Side-chain replacements in a minibinder against a NIPSNAP domain-containing protein

The chemical problem at this site was to cover a broad surface of mixed character. The target, a NIPSNAP domain-containing protein from Bacteroidota, presented methionines and aromatic rings on its strands and helices, interspersed with charged and polar groups. A binder had to bury the greasy parts while leaving the polar ones with partners or with water.

The target sequence was: MKTIYTLLMTVMAAATTFAQPIQCFFAISTESPREVMMATDKLMNSEFGKSFPASVALYQEAFNGEQAHTHTLGFTFEDAETMQKAWSMWFSSEEVMGWEKAINPISDNTGEWMTMPLVLEGDISKDQVFMRWAIDVTGDANMYMKEWTKFTEGAIERGMDMSSYGLSAVMAGVADNDMTHYVFIGAPDIPTMMGRMMTLQKDEEFAAFSARVGGIRTILHQDMLMSIRAWNVPE

The starting design, a helical minibinder of 74 residues, was: MEMSEEEEEEYKKKMMKSFENFEKRMELWIDEVKEDGGDDEDDKEIMKKMEKMMSEMEELMFFMLENYEVFLMF

Here is the predicted structure of the unmutated complex.
Amino acid sequence: MKTIYTLLMTVMAAATTFAQPIQCFFAISTESPREVMMATDKLMNSEFGKSFPASVALYQEAFNGEQAHTHTLGFTFEDAETMQKAWSMWFSSEEVMGWEKAINPISDNTGEWMTMPLVLEGDISKDQVFMRWAIDVTGDANMYMKEWTKFTEGAIERGMDMSSYGLSAVMAGVADNDMTHYVFIGAPDIPTMMGRMMTLQKDEEFAAFSARVGGIRTILHQDMLMSIRAWNVPE
Amino acid sequence: MEMSEEEEEEYKKKMMKSFENFEKRMELWIDEVKEDGGDDEDDKEIMKKMEKMMSEMEELMFFMLENYEVFLMF
């Protein structure tokens, strides 16, 4: 499984200069998700796992079209320096070696990428489902970020029921050749997500946002992440 | 952002396929727990969560099929 880490390792040094949160995602295809969850739970509840300086979550993929991955393991680091320390611990850990031996025979790596949240609002740990859009910002990326920020801040001011949401830049990895950004909206459950989508469907400011950015980005695909289990969640 | 009838139909097919794949994976997990006896409280909690999610996912799929445009406006 050393290939699962190859692209991510080449960019760690560059990432250490950032003072903002960083997320790493490892997409896998497995027909044994229970065994993956149990092995990961064993790792994260070990002394190594408890001391590991990152929030970790295992997600079930849904609505991801023809993409091969079935699950995603997500890591959230407070900043780049923390991430560098965390990966140093990870690659030298006997417990991680044991975890790798457990999951390598039952899973295939289908992608890995590192993102830098440009906007990250709300408490991700309180949401259980995340609708996510992979986008290719082909025009002015700063304009897309300004429009997303303007819309989401305006939505909160208008009293729209929102919890966690964000926009992240892809810093490294291979998930989609053209993907430059992700946006996401979280919800505590699926009925709440549906209600939020219904509200957006009728929101004139969302339609205006969509019209303004339509010429500077392409939506590549969407997926939904459903939290199976999380570890080291901040209080 | 505008879709032809062909693009719309392809989007809907991908959505239904994704739901079917999700359903199949959840059934495999449930079958695996049953083969192992299914007595672990952790297994029961996860299965309950997954069964609830599967039912809710079907409703979400129907919503997305009827209201797909909002999901393409981001």

All structures and binding effects described here are computed predictions, not measurements. Each candidate was compared with the reference, meaning the best design up to that point, and every replacement was in the binder.

W29F + E56D ranked far lower than the starting design. Binder W29, in the first helix, had lain against target P33, R34, M37 and I228, while binder E56, in the second, had rested on target I190 and P191. Both replacements shortened the reach of a side chain, but the candidate could not be placed reliably on the target, and their effects could not be separated.

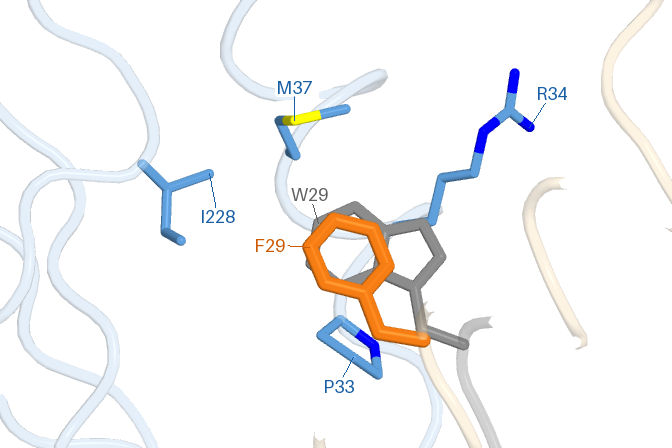
W29F near target P33, R34, M37 and I228, with the old side chain in gray, the new one in orange and target residues in blue. Here and below, any dashes link polar atoms that lie close in one sampled model; the discussion ignores those that don't recur across predictions.

With E32W, predicted binding was weaker. The first-helix glutamate had touched target R34 and sat near the like charge of target E35. Tryptophan removed that repulsion and still met R34, but binder V33 lost its contact with the arginine, and binder S18 lost a hydrogen bond to the target N64 backbone. The bulky ring may have disturbed how the helix sat.

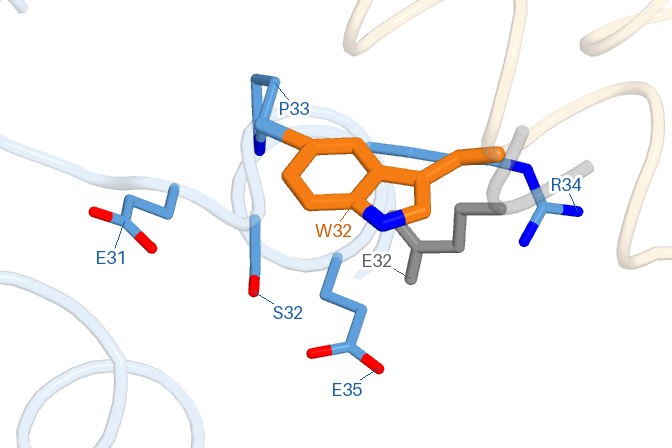
E32W beside target P33, R34 and E35.

F19V + F22A left predicted affinity essentially unchanged, and the reference was kept. In the first helix, binder F19 had only grazed target F63, whereas valine packed against it. Binder F22 had covered target Q60 and M226, whereas alanine met target A62. Binder N21 and R25 gained hydrogen bonds, perhaps offsetting the packing lost at binder positions 15, 22 and 57.

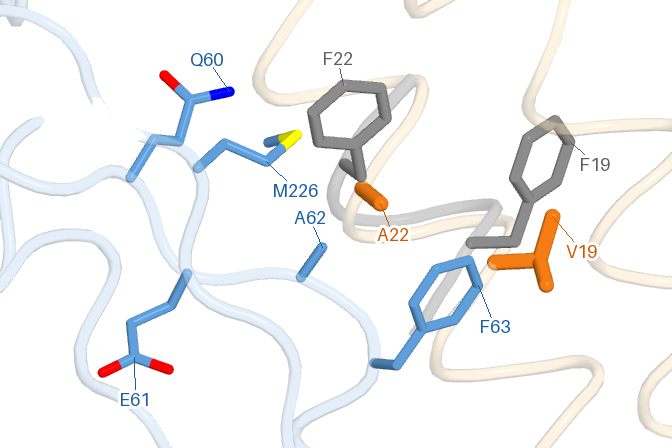
F19V + F22A with target Q60, A62, F63 and M226.

V70I was inferior by the score. In the binder's third helix, valine had fitted against target L200, Q201 and F206. Isoleucine kept these neighbours and also reached target M197, so the contacts did not explain the decline.

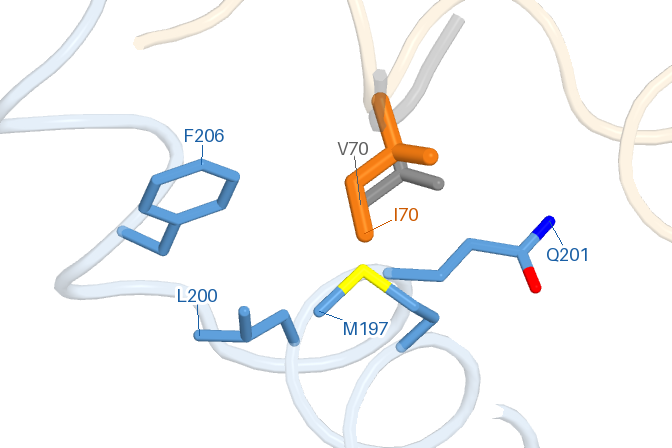
V70I among target M197, L200, Q201 and F206.

E32K was predicted to bind more weakly. Reversing the charge might have attracted target E35, but the lysine scarcely reached it and no longer packed on target R34. Binder W29 also lost target M37, and binder V33 lost R34. As with tryptophan, removing the like-charge pair brought no benefit, possibly because the neighbouring packing suffered.

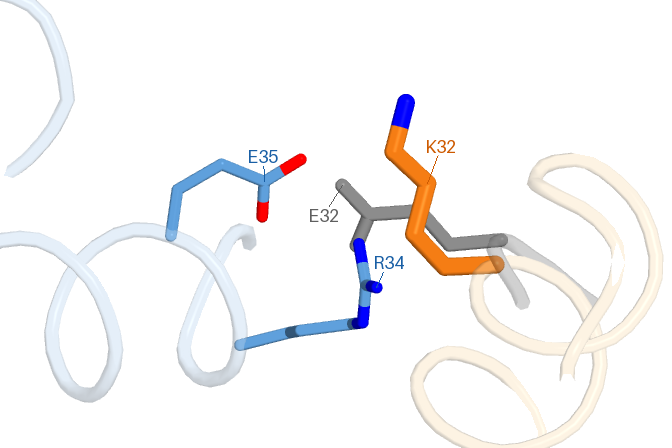
E32K next to target R34 and E35.

M15A ranked lower. The first-helix methionine had leaned on target F63, a loop residue that several binder side chains surrounded. Alanine offered much less surface to that ring, but no dependable model of the complex emerged to confirm this as the cause.

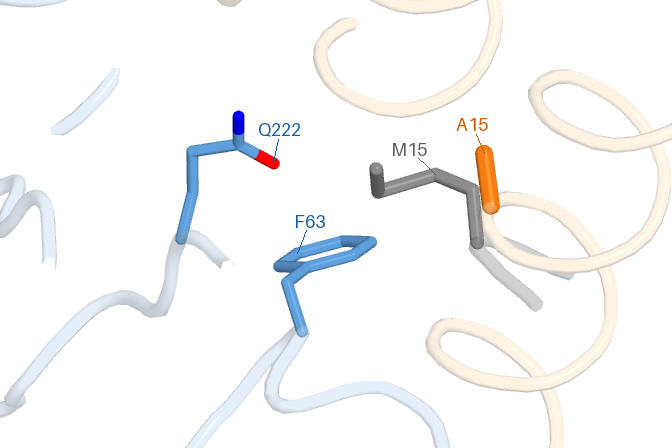
M15A near target F63 and Q222.

For K13R + M15N, predicted binding was stronger, and this candidate became the reference. Binder K13 had had no consistent partner, while arginine formed a salt bridge with target E66, although binder E10 now lay near that same acid. Asparagine at position 15 gave up the packing on target F63 and only brushed it and target Q222. The salt bridge was a plausible source of the gain, but neither replacement was tested alone.

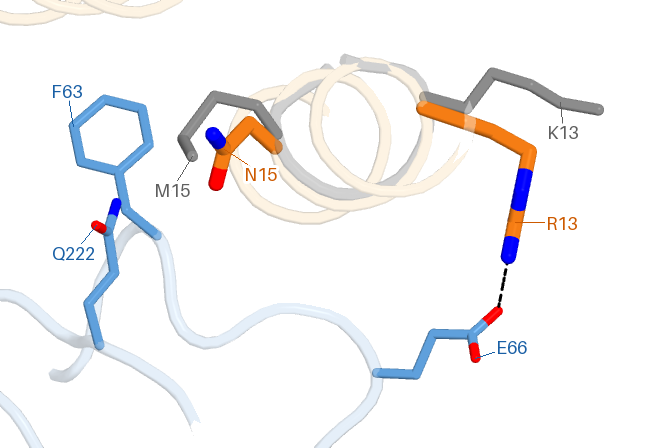
K13R + M15N with target F63, E66 and Q222.

W29Y was far inferior by the score. Of the patch that tryptophan had covered, target P33, R34, M37 and I228, tyrosine retained only R34. The salt bridges from binder D42 to target R229 and from binder D43 to target R34 also disappeared, as did the hydrogen bond from binder K49 to target Q128. The larger indole seemed to hold this end of the binder in position for its polar contacts.

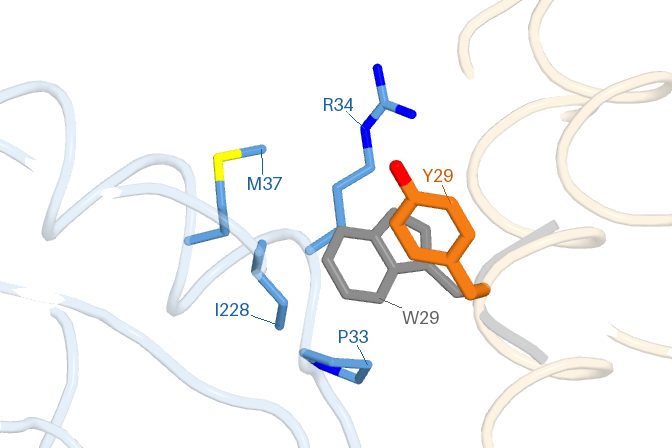
W29Y facing target P33, R34, M37 and I228.

Predicted affinity was lower for E56L + F63W, both in the second helix. Leucine met target I190 and P191 as glutamate had, and tryptophan at binder position 63 met target M194, M197 and M198 as phenylalanine had. Binder F71 even gained packing on target W133. The contacts gave no clear reason for the loss.

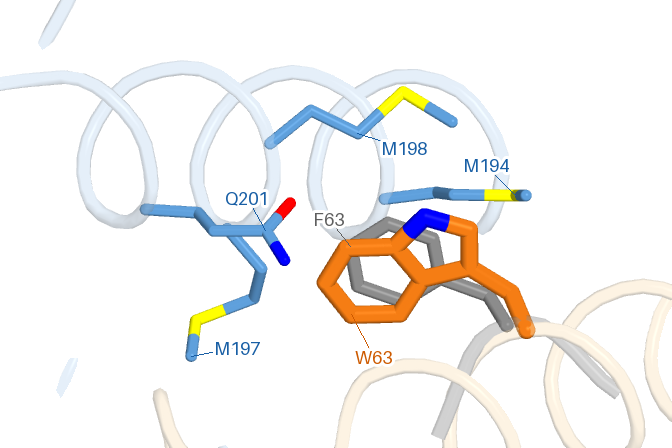
F63W against target M194, M197, M198 and Q201.

V70P + M73N ranked far lower. Binder V70 had been resting on target M197, L200 and Q201. Binder M73, in the terminal loop, had packed on target F206, A207 and S210, with backbone hydrogen bonds to target S210 and R217. The new arrangement was too uncertain to interpret. Proline can distort a helix and asparagine is poorly suited to a greasy patch, so either could have contributed.

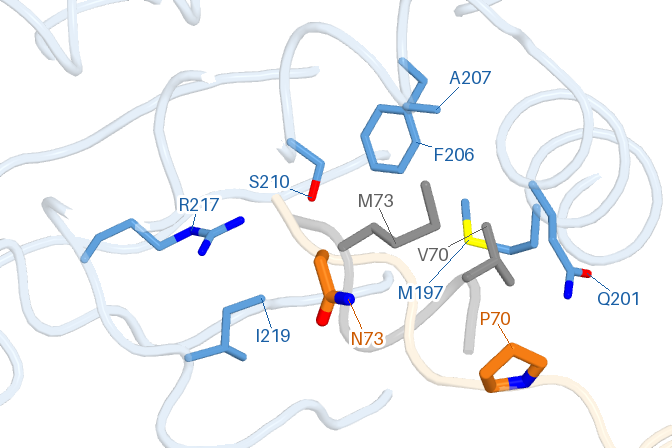
V70P + M73N with target M197, Q201, F206, A207, S210 and R217.

L60F was predicted to bind more tightly and was carried forward with K13R + M15N. The leucine, in the second helix, had packed on target F63, I190, M194 and M224. Phenylalanine preserved all of these and extended to target M131 and M193. Flexible methionine side chains mould well around aromatic rings, and this hollow apparently had room that leucine had left unfilled.

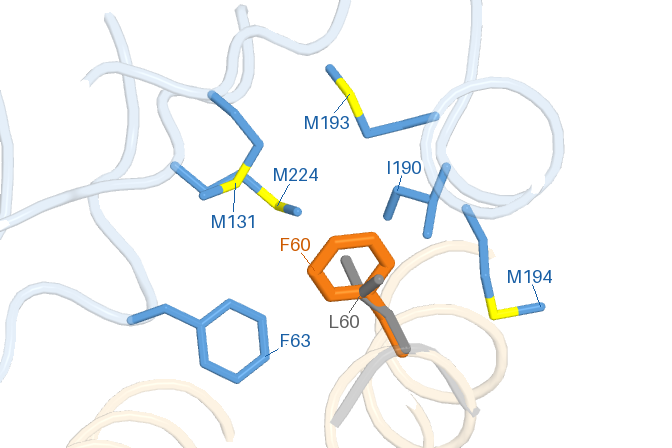
L60F among target F63, M131, I190, M193, M194 and M224.

With F22L + M73V, predicted binding was much weaker. Leucine at binder position 22 kept target Q60 and met A62 but lost M226. Valine at position 73 kept the backbone hydrogen bonds but lost the packing on target F206, A207 and S210. Binder Y11 and N15 also lost contacts with target Q222. Since shrinking F22 had been tolerated alongside F19V, position 73 was the likelier cause, though this remained an inference.

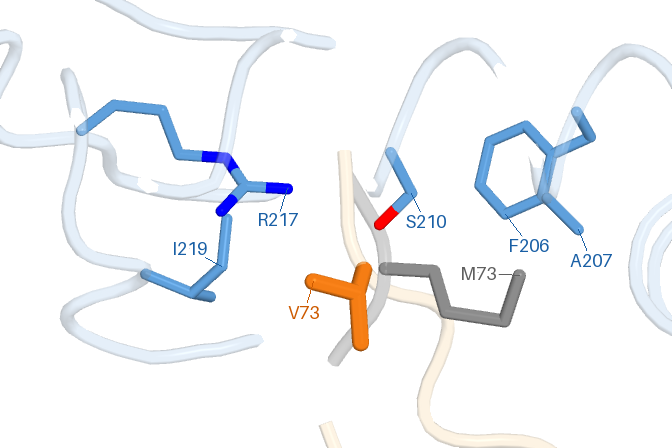
M73V near target F206, A207, S210 and R217.

E56R + N67L gave a far lower predicted affinity. Arginine lay on target I190 and P191 much as glutamate had, but with the opposite charge. Binder N67, in the loop after the second helix, had packed against and hydrogen-bonded to target Q201. Leucine could not make that bond and hardly touched the glutamine, and binder V70 lost target F206. Either the missing bond or the reversed charge might have mattered.

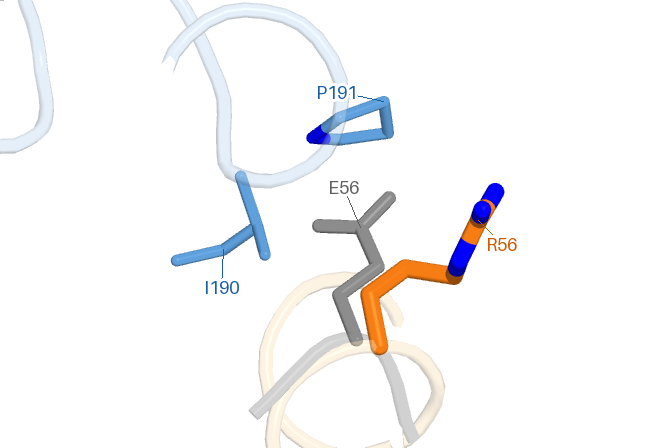
E56R beside target I190 and P191.

F19I + N67T ranked lower. Binder F19 packed on target F63 in this reference, whereas isoleucine made only glancing contact. Threonine still touched target Q201 but, despite its hydroxyl, did not reproduce the asparagine's hydrogen bond. Several first-helix contacts shifted too, so the loss could not be assigned to one replacement.

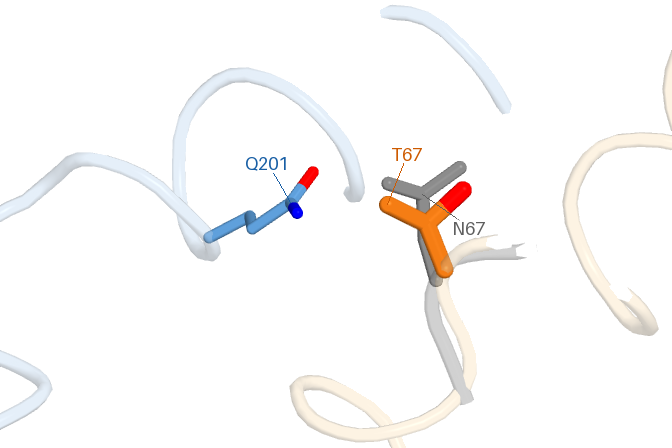
N67T beside target Q201.

W29Y, now made in the reference containing F60, was inferior by the score, though less severely than before. Tyrosine again kept target R34 while losing P33, M37 and I228, and the salt bridge from binder D42 to target R229 again broke. The repetition supported the inference that this patch favored the broader ring of tryptophan.

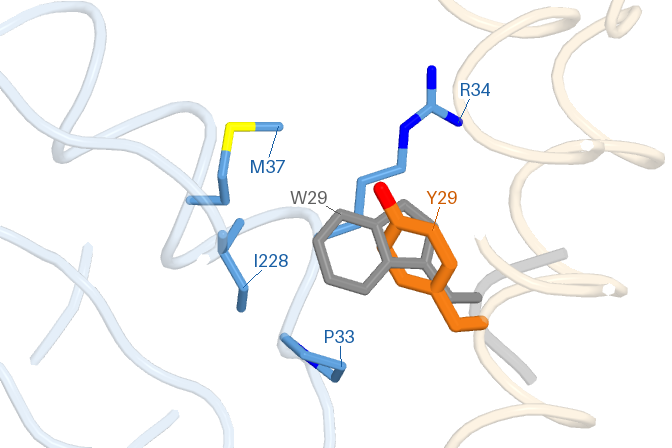
W29Y with target P33, R34, M37 and I228.

M53W ranked higher and became the reference. Methionine, in the second helix, had packed only on target M226. Tryptophan kept that contact and spread onto target I190, S227 and I228, while binder E45 gained a salt bridge with target R229. The flat indole probably covered strand surface that the thin methionine had left open.

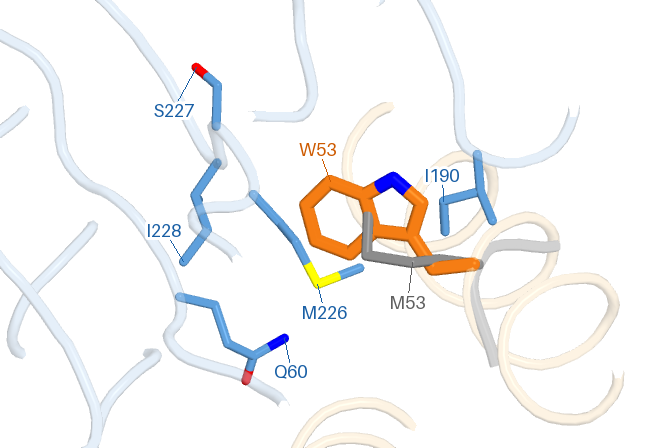
M53W with target Q60, I190, M226, S227 and I228.

The best design overall carried K13R + M15N + M53W + L60F. It ranked far higher than the start, and its interface was predicted with confidence. In this model, binder N15 hydrogen-bonded to target Q222.

Its sequence was: MEMSEEEEEEYKRKNMKSFENFEKRMELWIDEVKEDGGDDEDDKEIMKKMEKWMSEMEEFMFFMLENYEVFLMF

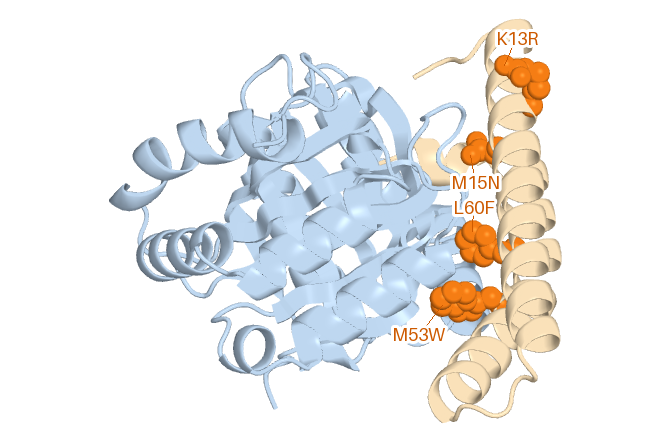
The final complex, with the target in pale blue, the binder in pale orange and the side chains that differ from the start as orange spheres.

For this target, the predictions favored large aromatic side chains at particular hydrophobic patches: binder W29 over target P33, R34, M37 and I228, binder W53 over target I190 and M226 to I228, and binder F60 in the methionine-rich hollow beside target F63. Each was supported by a single replacement. The models also retained the binder's terminal segment, with V70 and M73 around target F206, and with F71 and F74, which were never varied, burying their rings and making backbone hydrogen bonds.

Around this core, the predictions favored matched polar partners, on less direct evidence: binder R13 for target E66, binder N67 for target Q201, and binder acids for target R34 and R229. They disfavored a smaller ring at binder position 29, tryptophan or lysine at 32, alanine at 15 and isoleucine at 70. Candidates that altered binder E56, N67 or M73 all ranked lower, although always with a second replacement present. Extra bulk was predicted to help at positions 53 and 60, where it reached new hydrophobic surface, but added contact alone did not guarantee a gain.